# Side-chain swaps in a minibinder against an Arthrobacter DUF6314 protein

A phenylalanine on one strand of the target, a DUF6314 domain-containing protein from Arthrobacter, lies among side chains of a 93-residue minibinder, with a tryptophan and a histidine nearby.

Target sequence: MDETAPGSLGVEDPIAFLTGVWWTERRLLDRASGISGTFSGLTTFTPDSDGLAWVEEGTACWPHFQAPASRTYRVSAVGATMIVRFPDQRVLCRLDLRSGQAQDVHGCPLDTYRVAFHIRAADAIEYSWDVTGPAKDHFLSTRLTRLR

Starting binder: MRVVIVDEDDKNYLEKAKEELLKNATEEEKEAIEEYIDELSKLPLEEIKKQYLGKFMTGPGEGEDSELHLSVDEIIEDGKKKLVFALMPRSLI

Modelled complex:
Amino acid sequence: MDETAPGSLGVEDPIAFLTGVWWTERRLLDRASGISGTFSGLTTFTPDSDGLAWVEEGTACWPHFQAPASRTYRVSAVGATMIVRFPDQRVLCRLDLRSGQAQDVHGCPLDTYRVAFHIRAADAIEYSWDVTGPAKDHFLSTRLTRLR
Amino acid sequence: MRVVIVDEDDKNYLEKAKEELLKNATEEEKEAIEEYIDELSKLPLEEIKKQYLGKFMTGPGEGEDSELHLSVDEIIEDGKKKLVFALMPRSLI
Repeated sequence: MDETAPGSLGVEDPIAFLTGVWWTERRLLDRASGISGTFSGLTTFTPDSDGLAWVEEGTACWPHFQAPASRTYRVSAVGATMIVRFPDQRVLCRLDLRSGQAQDVHGCPLDTYRVAFHIRAADAIEYSWDVTGPAKDHFLSTRLTRLR
Repeated sequence: MRVVIVDEDDKNYLEKAKEELLKNATEEEKEAIEEYIDELSKLPLEEIKKQYLGKFMTGPGEGEDSELHLSVDEIIEDGKKKLVFALMPRSLI
């Protein structure tokens, strides 16, 4: 399906589309405690021989503390489907970007991670993670704005 | 996540932080808390501040991929210095 919903941009080549540097704003809600936090910084998708290195670097802010935070993933593609992996190569999710919107579920033994990924425009991505488990109950909402 | 605030000038600040972090902790959380607090207990407060203030501690052998991380920060509340310990799942970092 190549049909794009209003306010969405379909992408046929995830590697080419993502490559670059994006300003990152994230809101984090820990539903178990009711405490909210933010993250702001940069997300960089850098091509290499196997796809993209997805690197986030910035500052996490919570009530009463803040700290530098970073996160790394790997991205490869099969057609319009981006495959996101942890650094150890385990698959985190598969997202078909042809319509500009995709969802997936990643199951760990005890936890469930639900991702919704939305390409709003050539320079705007929004995505969320909804995480539930015995010790986890939180929601992360991220907005990426292309810088280059 | 678990957040604990203790007085910086309390000689027992680490033990108090440990006790509070362990309240209702899962077995996985308990293991991580014990490990991180043990690591900090080997250092005087000034070294803890030099090495860890405003940073996330990572587990041995897994580094950034550790499921749980401990942060240490310093705030001023009513003119008093306090330490903030937060046990964070990786998904919130």

All structures and binding changes here are computed predictions, not measurements. Each mutant is made from, and compared with, the best design so far, called the template.

## E64->D and S91->A

With E64->D and S91->A, the binder may well bind less avidly, the model suggests. In the template's loops, E64 grazes target T72, while S91 rests against target H138 and hydrogen-bonds to it. Aspartate shortens the first side chain, and alanine removes the second's hydroxyl. Losing the bond could matter, but the mutant cannot be placed reliably and neither swap is tested alone.

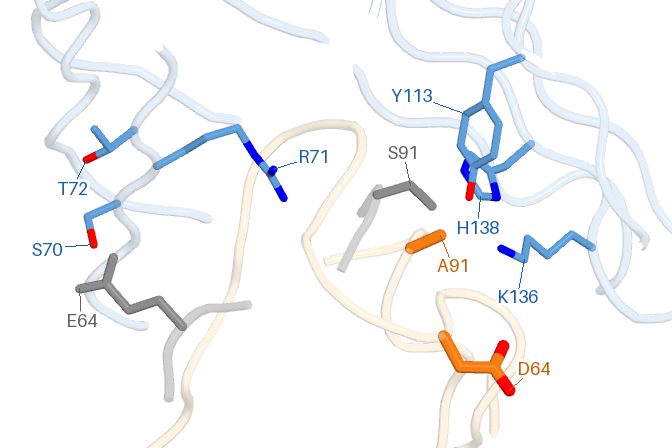
E64->D and S91->A, with old side chains gray, new ones orange, and target residues, including T72 and H138, blue. Dashes in these pictures mark polar contacts in a single prediction; a bond that most other predictions lack is treated as absent in the text.

## S71->V

On trying S71->V, predicted binding rises sharply. This position on the binder's second strand touches target F65 before and after the swap. Valine probably offers the aromatic ring a better nonpolar surface than serine does, and its branched shape suits a strand. This mutant becomes the template.

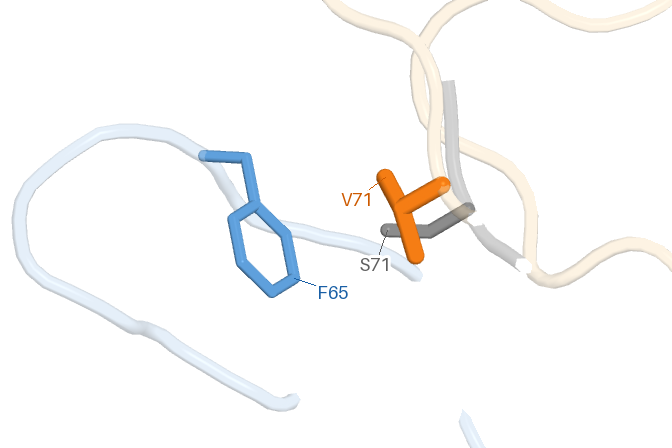
S71->V beside target F65.

## D38->E

Modelled binding under D38->E is essentially preserved. The swap lengthens an acidic side chain on the binder's second helix, where neither version keeps contact with the target. The template retains D38.

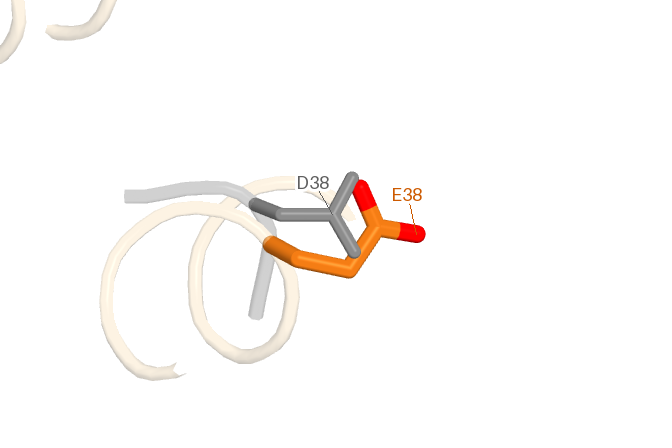
D38->E, with no target residue near enough to draw.

## M1->I and R90->A

With M1->I and R90->A, the binder is expected to bind less avidly. Both positions lie in loops. Like methionine, I1 touches target I35 and W62 and makes a backbone hydrogen bond to target D30, against which it now also packs. Binder A90 keeps the backbone bond to target R71. These contacts do not explain the decline, and both swaps are discarded.

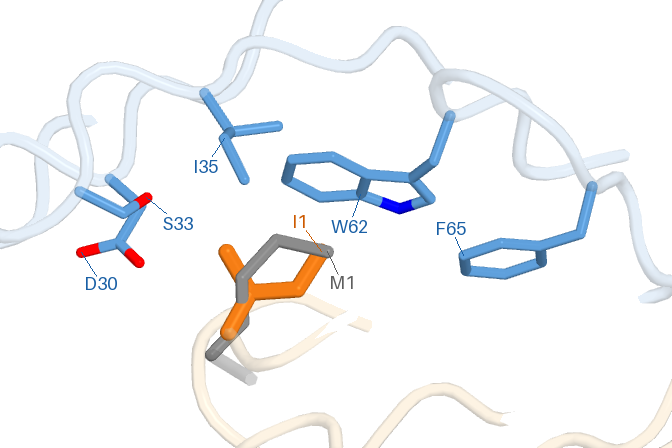
M1->I near target D30, I35 and W62.

## L92->R

When L92->R is tried, predicted binding drops steeply. In the binder's terminal loop, leucine nestles among target L28, D30, W62 and H138, whereas the arginine mutant has no dependable placement. A long, charged side chain seems ill suited to this partly nonpolar pocket, despite the aspartate there. The template keeps L92.

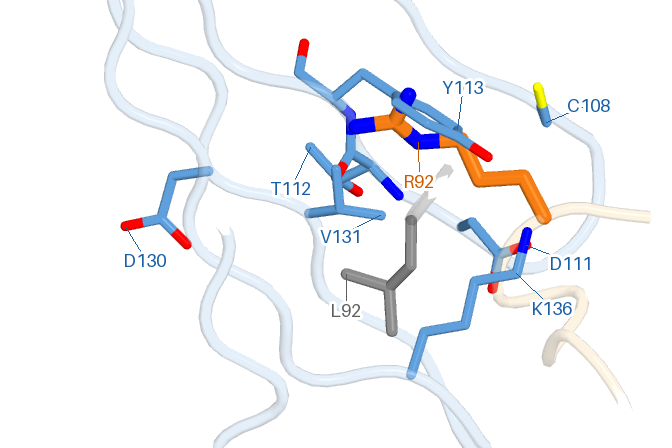
L92->R laid onto the template's pose, with target residues including D111, Y113 and K136.

## K55->N and L92->Y

Computed binding under K55->N and L92->Y is severely impaired. Binder loop residue 55 loses its faint contact with target A67. Y92 keeps leucine's partners and adds a hydrogen bond to target D30, but the binder shifts. Its V3, F56 and M57 gain contacts with target H64, S70 and R71, respectively, while its F56, P89 and R90 lose contacts with target A60, H138 and R71. The bulky ring may force this movement, although the swaps are not separated. Neither is kept.

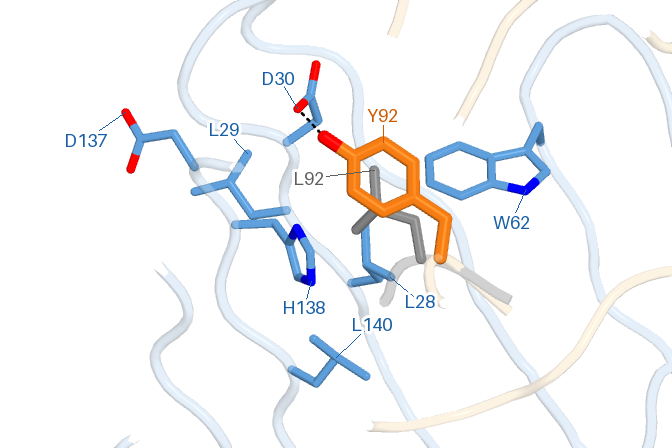
L92->Y among target L28, D30, W62 and H138.

## A86->N

With A86->N, the model suggests a less avid binder. Both side chains reach target F65 from the binder's third strand, but in the mutant, binder I5 loses contact with target H64. A larger, polar amide may disturb the local packing in this template, which keeps alanine.

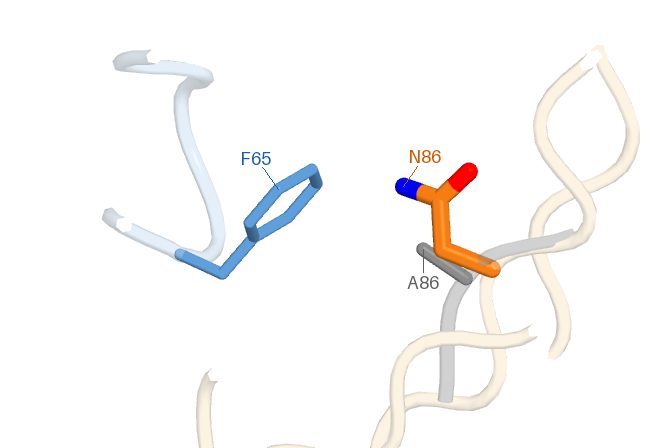
A86->N beside target F65.

## K55->Q

On trying K55->Q, predicted binding holds about steady. Lysine brushes target A67, and glutamine brushes both A67 and P68, while binder M1 gains contact with target F65. The charge at this peripheral position appears dispensable. The template is unchanged.

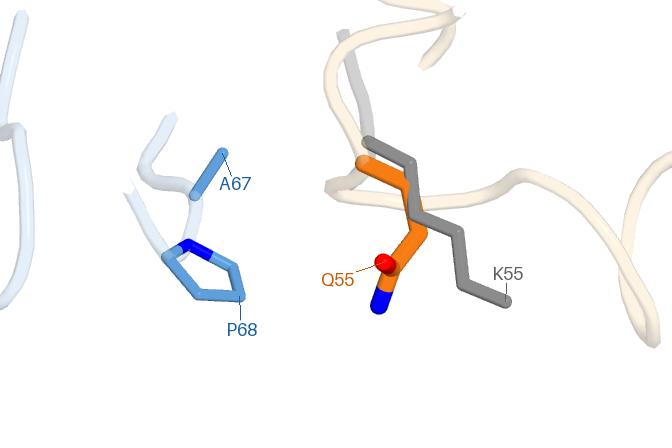
K55->Q near target A67 and P68.

## I5->K and A86->N

Modelled binding under I5->K and A86->N is roughly preserved. On the binder's first strand, K5 lies against target H64 as isoleucine does, and binder N86 still meets target F65. Because A86->N alone is unfavorable, lysine seems to compensate, perhaps by reaching far enough to maintain the H64 contact. The pair is not adopted.

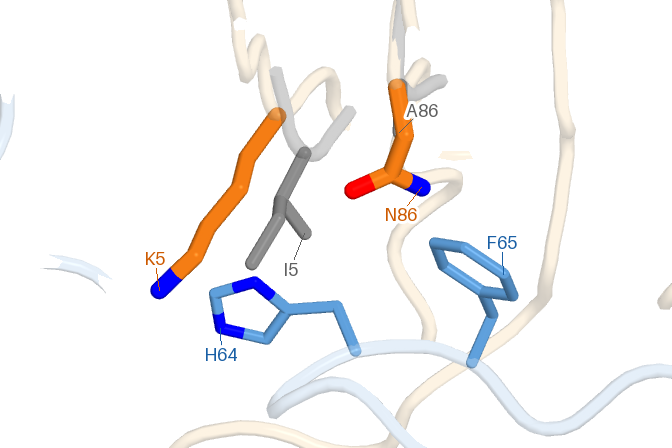
I5->K and A86->N with target H64 and F65.

## Q51->K and H69->L

With Q51->K and H69->L, the binder is predicted to bind more avidly. Neither position, on the third helix and second strand respectively, has a lasting target contact before or after. Elsewhere, binder P89 moves from target H138 to K136, binder R90 gains a hydrogen bond to the target S70 backbone, and binder S91 meets target Y113. Binder F56 leaves target A60 and F65. The benefit is presumably indirect and cannot be assigned to either swap. Both enter the template.

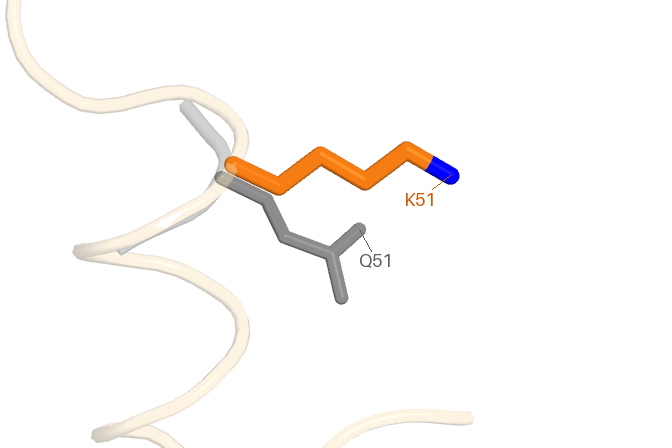
Q51->K, with no target residue close enough to show.

## D38->E on the current template

When D38->E is tried again, computed binding stays about level. Binder V3 gains contact with target H64, but residue 38 still has no consistent partner on the target. Aspartate stays.

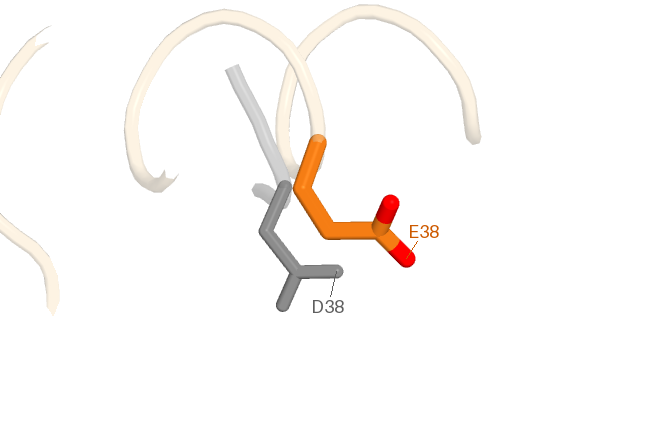
D38->E, with no target residue within drawing range.

## G59->S

Predicted binding under G59->S is improved. Neither residue at this loop position steadily engages the target. However, binder F56 regains target F65, and binder E64 now lies against target R71 and forms a salt bridge with it. Serine allows less backbone freedom than glycine and may settle the loop in a useful shape. This mutant becomes the template.

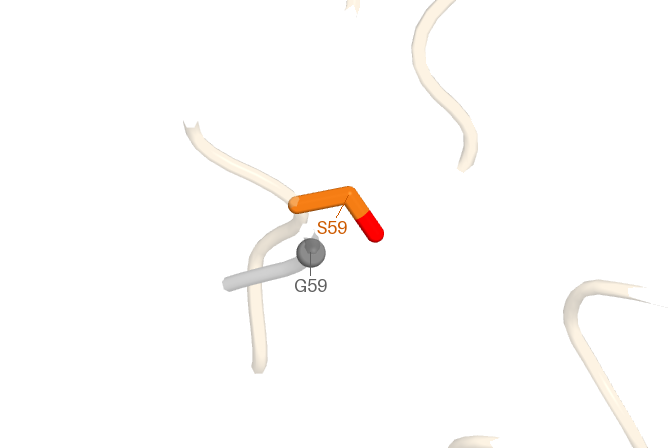
G59->S, with no target residue near enough to appear.

## T26->V

With T26->V, the modelled binder may well bind much as before. Both side chains, similar in shape, only skim target A135 from a loop, so the hydroxyl probably contributes little. The template keeps threonine.

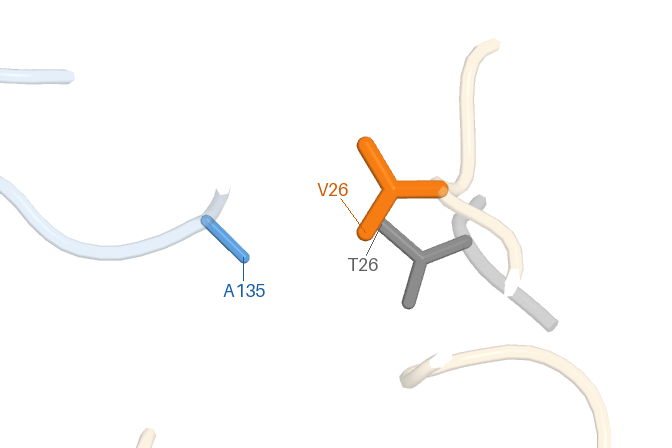
T26->V near target A135.

## M88->L and R90->K

On trying M88->L and R90->K, predicted binding hardly moves. On the binder's third strand, methionine spans target W62 and F65, while leucine reaches only W62. Binder K90 retains arginine's hydrogen bonds to target S70 and R71. Binder M1 and I5 lose target I35 and H64, respectively. These conservative swaps appear tolerable together but are not carried forward.

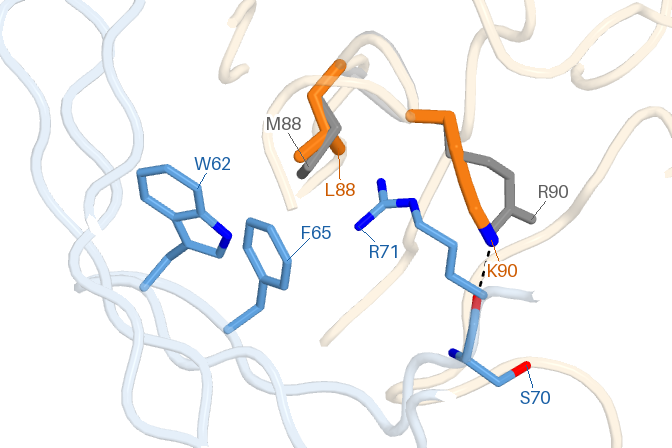
M88->L and R90->K with target W62, F65, S70 and R71.

## G54->T and I75->N

Computed binding under G54->T and I75->N is greatly impaired. Binder loop residue G54 lightly touches target Q66, A67 and P68, and threonine grazes only P68. On the second strand, N75 replaces a faint contact with target H64 by a hydrogen bond to its backbone. Binder D73 and V84 gain contacts with target Q66 and F65, respectively, but the F56 and E64 contacts that came with G59->S disappear. Threonine may strain the loop, or asparagine may weaken the strand. Neither swap is kept.

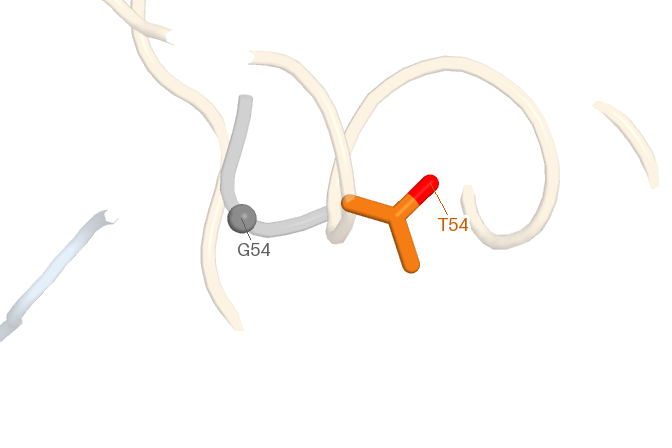
G54->T, with the old binder laid onto the new pose and no target residue close enough to draw.

## The design with Q51->K, G59->S, H69->L and S71->V

The best design carries these four swaps. Its interface is confidently modelled, and it is predicted to bind far better than the starting binder.

Final binder: MRVVIVDEDDKNYLEKAKEELLKNATEEEKEAIEEYIDELSKLPLEEIKKKYLGKFMTSPGEGEDSELLLVVDEIIEDGKKKLVFALMPRSLI

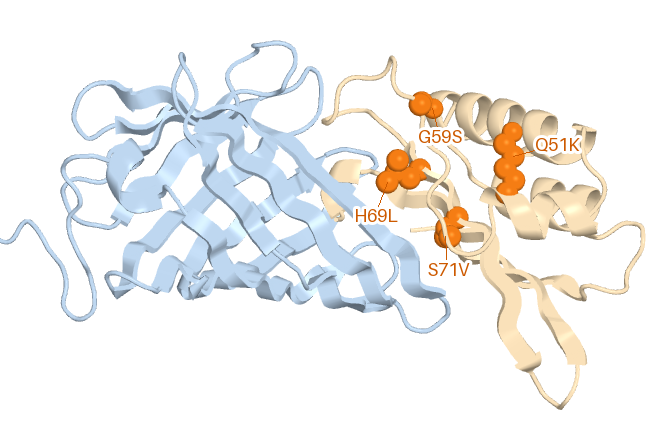
The final complex, with the target pale blue, the binder pale orange, and side chains that differ from the start as orange spheres.

## What the target wants

The predictions favor nonpolar cover for target F65 and W62. Binder V71 is the clearest case, joined by M1, F56, A86 and M88, while binder V3, I5 and V84 meet target H64. At binder position 92, beside target W62 and H138, leucine is the favored residue among those tried.

Polar contacts complete the modelled interface. Binder E64 and D65 form salt bridges with target R71 and R90, respectively, suggesting a preference for acidic side chains there. The binder's own R90, S91 and I93 hydrogen-bond to target S70 and R71, to H138, and to R26, in that order. No single swap tests these polar roles. Away from direct contact, the predictions favor S59 and the pairing of K51 with L69.

They disfavor arginine at binder position 92, asparagine at 86 without K5, and the pairs D64 with A91, I1 with A90, N55 with Y92, and T54 with N75. The last two each add hydrogen bonds yet fare far worse, so a new bond is best judged together with the contacts lost around it.